Designing a minibinder for ribonuclease P protein

Target, the ribonuclease P protein component from Peptococcus: MLQKANRLRHPAAFQAVYNHKKSLANRHLVCYLLPRADGGATRFGFSISKKVGKAHTRNQLKRRLSEITRLHLADIRSGYDVIIIVRRPAVALSYAALQKAYLTLLGKGGLYDAPR

Starting binder: MSLRREFRRLMAALREFITEMAEARKRGDEEAFDELLTKAYRLRNYVVNYFEPKDSKEGKRFANMFEDVFDDLMDELDEQ

Backbone model:
């Protein structure tokens, strides 16, 4: 579970990230990025619409992404607010495939460097 | 400018993005597809902010209609 310092929580903070023009996507996920003015810890918000699946499926996807983020946090650059939108094709992914899709996308955004 | 006219303009822009994305996928241009996908999601966010002020029932209806069509078109695209 992500620590409080790494969770994007306020509606205004979400809106600020959405209004910033930095975004990336792949088949499974969309990522929006906003540099934090205060340079603090990177914060993550996960947005999963009801069309993606039933509540338990959406909660599972959110828990997986939060865990992947927590486990790789040392390799993720600080100083950003990040929103991850989960697209319907992500439902069929295994944990490992979801991890790859997610970390690859963060890497395209300049936030993630795979450890050696 | 009326909300209905703006809604039709934004809906047309969405359908154009979807057409371009389908063509990019057909030719195997995944980079173009991904770029168009981010633009489509940015358009969706703009529509929500433009139409969904709490004081406008008609604006909320247009935002909901746009999101419903958006989801349907994305589902069709993802099935290809």
């Amino acid at each position: 579970m992500l620590q409080k310092a790494n969770r994007l929580r306020h509606p205004a903070a979400f809106q600020a990230v959405y209004n910033h023009k930095k975004s990336l996507a792949n088949r499974h996920l969309v990522c929006y990025l906003l540099p934090r003015a205060d340079g603090g810890a990177t914060r993550f918000g996960f947005s999963i619409s009801k069309k993606v699946g039933k509540a338990h499926t959406r909660n599972q996807l959110k828990r997986r992404l939060s865990e992947i983020t927590r486990l790789h946090l040392a390799d993720i650059r600080s100083g950003y607010d990040v929103i991850i939108i989960v697209r319907r094709p992500a439902v069929a992914l295994s944990y490992a495939a979801l991890q790859k899709a997610y970390l690859t996308l963060l890497g395209k955004g300049g936030l993630y460097d795979a450890p050696r | 400018m009326s909300l209905r006219r703006e809604f039709r303009r934004l809906m047309a822009a969405l359908r154009e993005f979807i057409t371009e994305m389908a063509e990019a996928r057909k030719r195997g241009d995944e980079e173009a597809f991904d770029e168009l996908l981010t633009k489509a999601y940015r358009l969706r966010n703009y529509v929500v902010n433009y139409f969904e002020p709490k004081d406008s029932k008609e604006g909320k209806r247009f935002a909901n209609m746009f999101e419903d069509v958006f989801d349907d078109l994305m589902d069709e695209l993802d099935e290809q």

All structures and outcomes here are computed by a structural model and have not been verified by experiment.

1. If L37D+T38V+N45F+N49K were made in the starting binder, our first parent, would binding suffer? Yes, predicted binding suffers badly, and the model cannot place the variant reliably. All four positions lie on the binder's helix 2. In the parent, L37 rests against target A25 and R87, T38 against S23, L24 and A25, and N45 against Y18, while N49 hydrogen-bonds to Q15 and N19. Burying a charge at 37 may be costly, but no single mutation can be blamed.

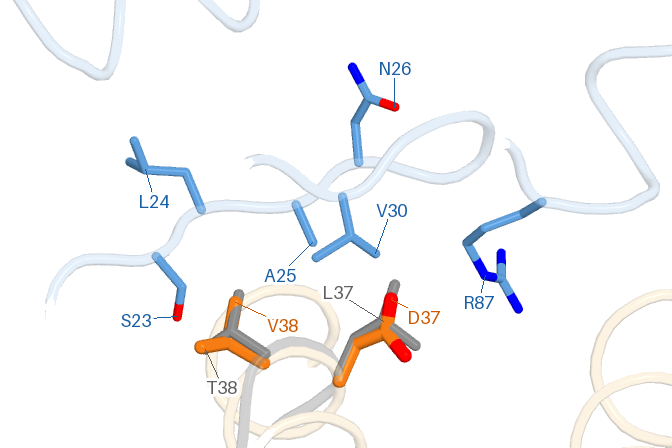
L37D and T38V overlaid on the parent's pose near target S23, L24, A25 and R87, with old side chains gray, new ones orange and target residues blue. Only one of the repeated predictions is pictured each time, with dashes for its possible hydrogen bonds; the discussion ignores those that don't recur across predictions.

2. Would T38A make the binder better? Probably, yes, and this variant becomes the parent. Alanine still touches S23 and L24 on a target strand but no longer reaches A25. Elsewhere, binder R42 gains contact with target Y32, D68 forms a salt bridge with target K51, and D75 settles against target R88. The smaller side chain may let the helix sit more snugly against the strand.

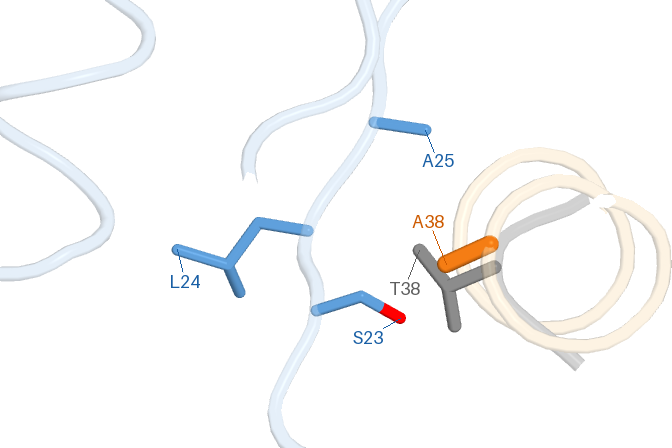
T38A beside target S23, L24 and A25.

3. Good or bad for binding: N49Q+D78G? Very bad, the model predicts, and it finds no dependable bound arrangement. The parent's N49 hydrogen-bonds to target Q15. Its D78, on helix 3, forms a salt bridge with target R87, touches P89 and makes a backbone hydrogen bond with R27. Glycine removes the charge and tends to loosen helices, a plausible cause, though N49Q may contribute.

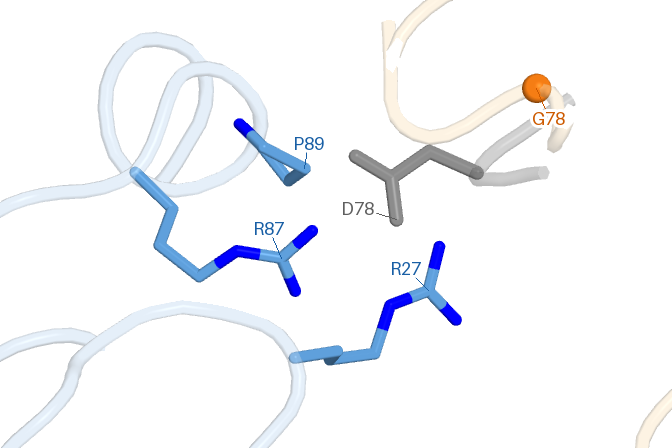
D78G near target R27, R87 and P89.

4. Does A38Q+N49D+D68V+D72P compromise recognition of the target? Yes, predicted recognition is severely compromised, and the binder's placement becomes uncertain. Glutamine may crowd target S23 and L24, where alanine fits. Valine cannot keep D68's salt bridge to target K51, proline at 72 could distort helix 3, and N49D alters the partner of target Q15. These effects cannot be separated.

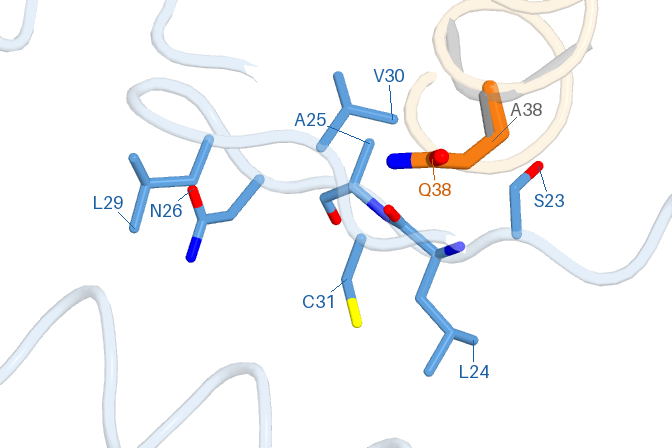
A38Q overlaid on the parent's pose near target S23, L24 and A25.

5. Is the N45H+P53K version a better binder than the parent? Yes, it is predicted to be better and is carried forward. Histidine at 45 keeps the contact with target Y18 and adds a hydrogen bond to Q15, so a polar ring seems to suit this spot. Position 53 makes no lasting target contact with either residue. Nearby contacts shift, with a backbone hydrogen bond to target Y32 gained at binder A38 and lost at Y41. Neither mutation is tested alone.

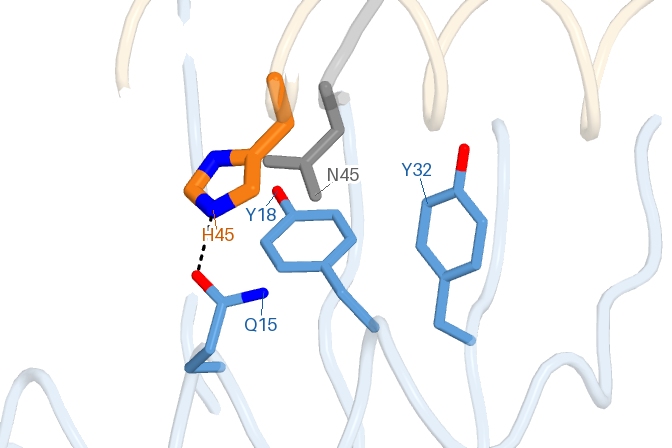
N45H among target Q15, Y18 and Y32.

6. If I18V+M21I+R42N+N49H were made, would binding suffer? No, predicted binding actually improves, giving a new parent. Binder positions 18 and 21, on helix 1, lie away from the interface. Asparagine at 42 gives up arginine's contacts with target Y18 and Y32, but keeps those with K21 and S23 and adds a hydrogen bond to the K21 backbone. H49 rests on and hydrogen-bonds to target Q15, which the parent's N49 only grazes. Removing a positive charge beside target K21 may also help, though the credit belongs to the group.

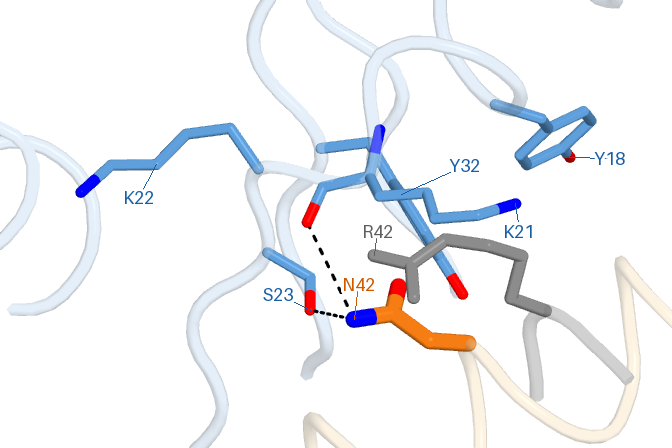
R42N near target Y18, K21, S23 and Y32.

7. Would A38T+H45W make the binder better? Probably not; it looks much worse. Threonine at 38 gains a hydrogen bond to the backbone of target A25 but loses alanine's contacts with S23. Tryptophan at 45 still touches target Y18 but loses the hydrogen bond to Q15, and binder H49 no longer lies against Q15. Extra bulk may disturb the fit of helix 2, in keeping with step 2.

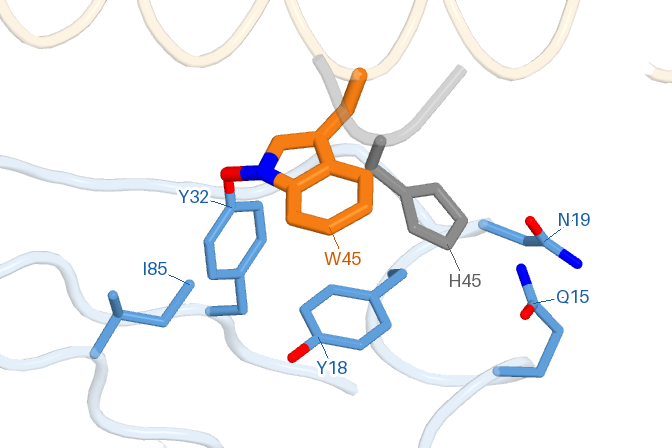
H45W near target Q15, Y18 and Y32.

8. Good or bad for binding: A22S+V47A+K60R+D75E? Good, by prediction, and all four are kept. Only position 75 contacts the target, where glutamate preserves aspartate's salt bridge with R88. Binder F33 now touches target R27, and N42 gains a hydrogen bond to target Y32. Small shifts in fit may be responsible, but the contacts single out no mutation.

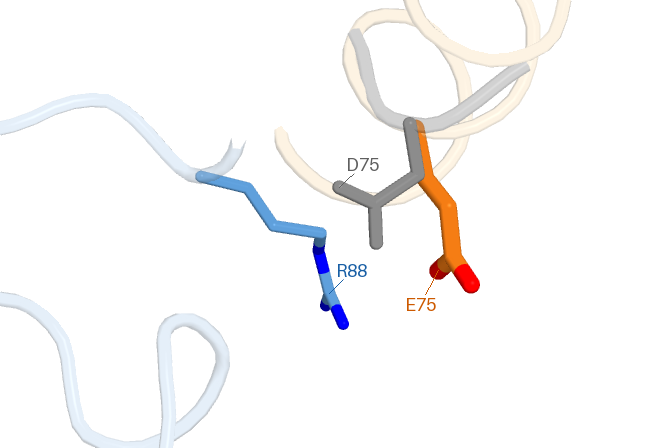
D75E beside target R88.

9. Does R25Y+D34K+L37K+E75D compromise recognition of the target? Yes, severely in the model, which cannot settle on a bound position. The parent's D34 forms a salt bridge with target K108, and L37 lies against target A25 and R87. Two new lysines facing this positive surface would probably be repelled. R25Y removes a positive charge near target R27, and E75D restores a previously tolerated residue, so those two seem less likely causes.

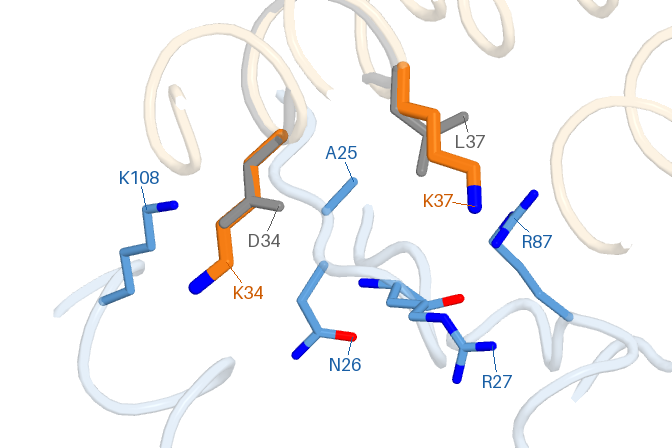
D34K and L37K overlaid on the parent's pose near target A25, R87 and K108.

10. Is the L43V+K57P+N64K+D71E version a better binder than the parent? Yes, the prediction favors it, and it becomes the parent. Binder positions 43, 57 and 64 have no lasting contact with the target. Glutamate at 71 still touches target K51 but loses aspartate's salt bridge to it. The contacts do not explain the gain.

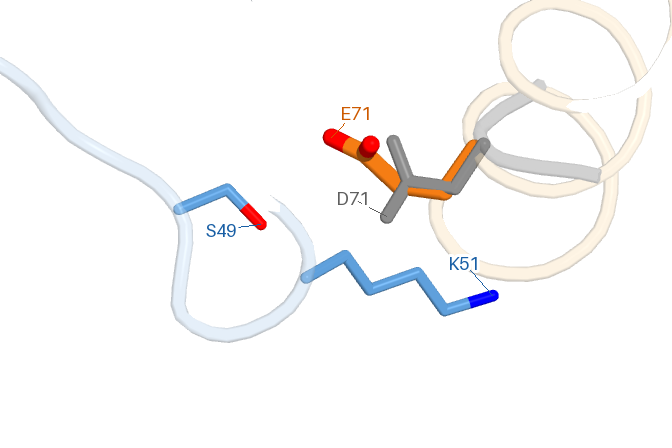
D71E near target S49 and K51.

11. If D34Q+N42T+H49P+E71W were made, would binding suffer? Yes, predicted binding suffers greatly, with no trustworthy placement on the target. D34Q removes the charge that pairs with target K108, and threonine may be unable to reproduce N42's hydrogen bonds to target K21, S23 and Y32. Proline could bend helix 2 beside target Q15, while tryptophan replaces an acid next to target K51. Any of these could matter.

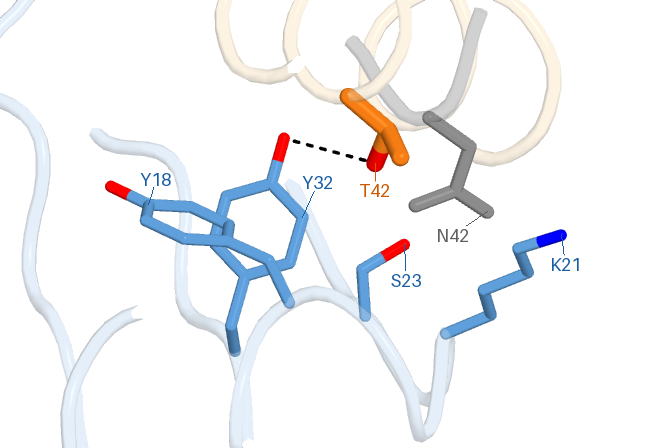
N42T near target Y18, K21, S23 and Y32.

12. Would E6M+E67S make the binder better? Probably not; it looks unchanged, so the parent stays. Neither position, on helices 1 and 3 respectively, holds a contact with the target before or after. Binder R25 comes near the like-charged target R27, at no evident net cost.

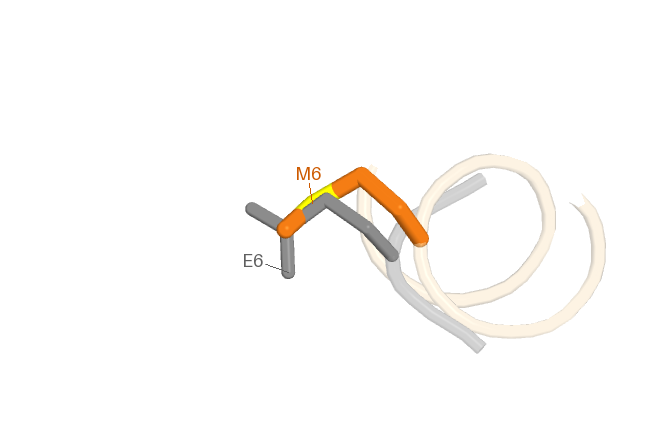
E6M, with no target residue close enough to be drawn.

13. Good or bad for binding: E6M+E71D? Neither, according to the model, and the parent is retained. M6 again stays clear of the target. Aspartate at 71 regains a salt bridge with target K51, while binder D72 loses its own. The neighboring acids seem to trade one partner, which may explain the even result.

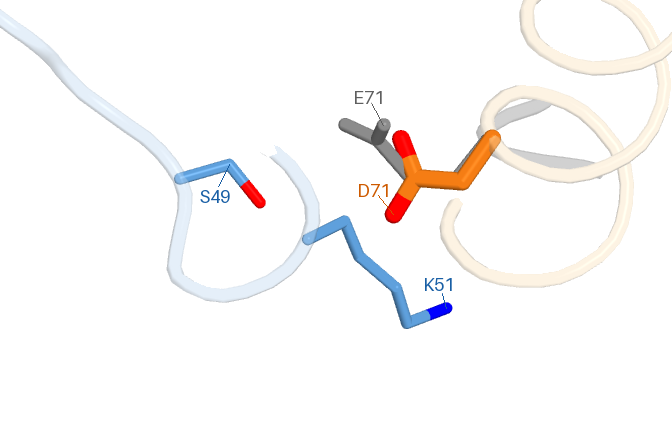
E71D near target S49 and K51.

14. Does D34V+L37Y+D68N+D72N compromise recognition of the target? Yes, predicted recognition falls sharply, and the bound arrangement is unclear. Three acids disappear: D34 pairs with target K108, D72 pairs with target K51, and D68 just brushes K51. Tyrosine may also be too large for L37's place against target A25 and R87. Lost charge and crowding cannot be told apart here.

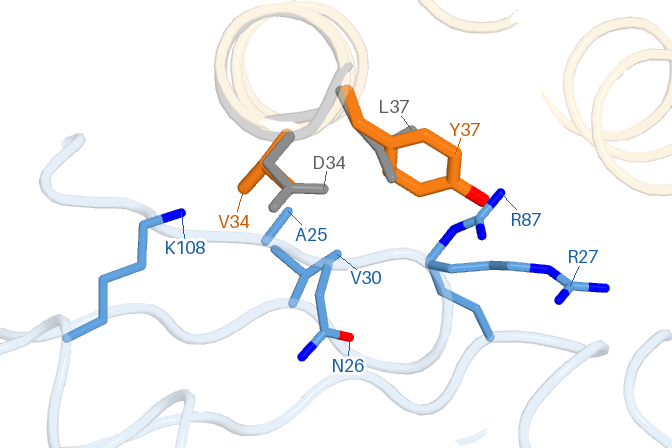
D34V and L37Y overlaid on the parent's pose near target A25, R87 and K108.

15. Is the Y41L+E75D version a better binder than the parent? No, it is predicted to be far poorer, and the model cannot position it with confidence. Y41, on helix 2, lies against target V30, I85 and R87, hydrogen-bonds to R87 and makes a backbone hydrogen bond with Y32. Leucine lacks both its ring and its hydroxyl. E75 has no lasting target contact in this parent, and earlier parents carry D75, so Y41L is the likelier cause.

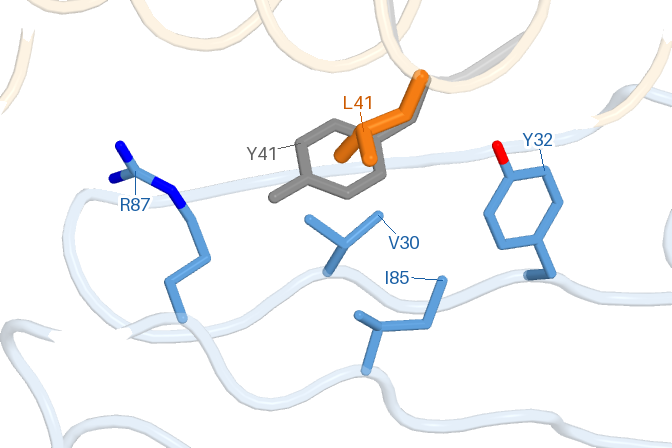
Y41L among target V30, Y32, I85 and R87.

16. If Y41R were made, would binding suffer? Yes, predicted binding suffers heavily, and this mutation alone leaves the binder without a reliable placement. Arginine brings a positive charge to the nonpolar target V30 and I85, next to the positive R87. Together with step 15, this suggests that the site needs tyrosine's flat ring, perhaps with its hydroxyl.

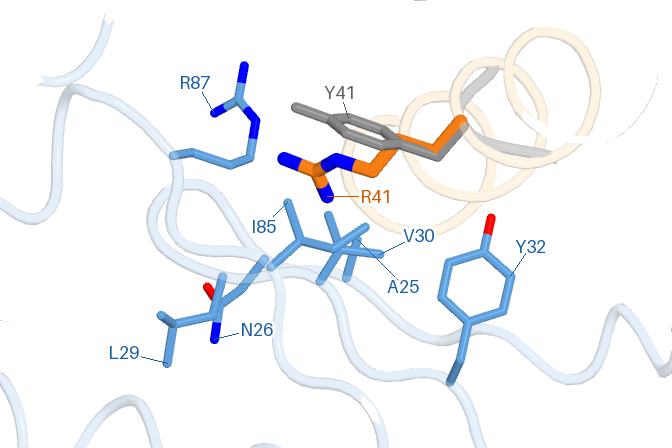
Y41R overlaid on the parent's pose near target V30, Y32, I85 and R87.

The best design comes from step 10 and combines the mutations of steps 2, 5, 6, 8 and 10. It is predicted to bind far better than the starting binder, with a confidently modelled interface.

Final binder: MSLRREFRRLMAALREFVTEISEARKRGDEEAFDELLAKAYNVRHYAVHYFEKKDSPEGRRFAKMFEDVFEDLMEELDEQ

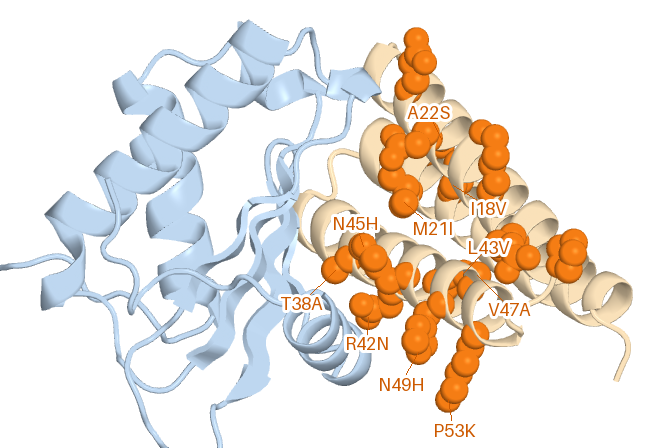
The final complex, with the target pale blue, the binder pale orange and side chains that differ from the start shown as orange spheres.

For this target, the predictions favor a binder whose helix 2 lies close along the target's strands. The clearest preferences, each tested by a single mutation, are tyrosine at 41 against target V30, I85 and R87, and a small alanine at 38 against target S23 and L24. Grouped mutations give weaker support for leucine at 37, asparagine at 42 bonding to target K21, S23 and Y32, and histidines at 45 and 49 facing target Y18 and Q15.

Around this core, the predictions favor acids opposite the target's positive residues: binder D34 for K108, D78 for R87, and an acid at 71 or 72 for K51. They argue against replacing Y41 or enlarging A38 and, less certainly, against removing those acids, adding charge at 37, placing bulky aromatics at 45 or putting proline within the contacting stretches of helix.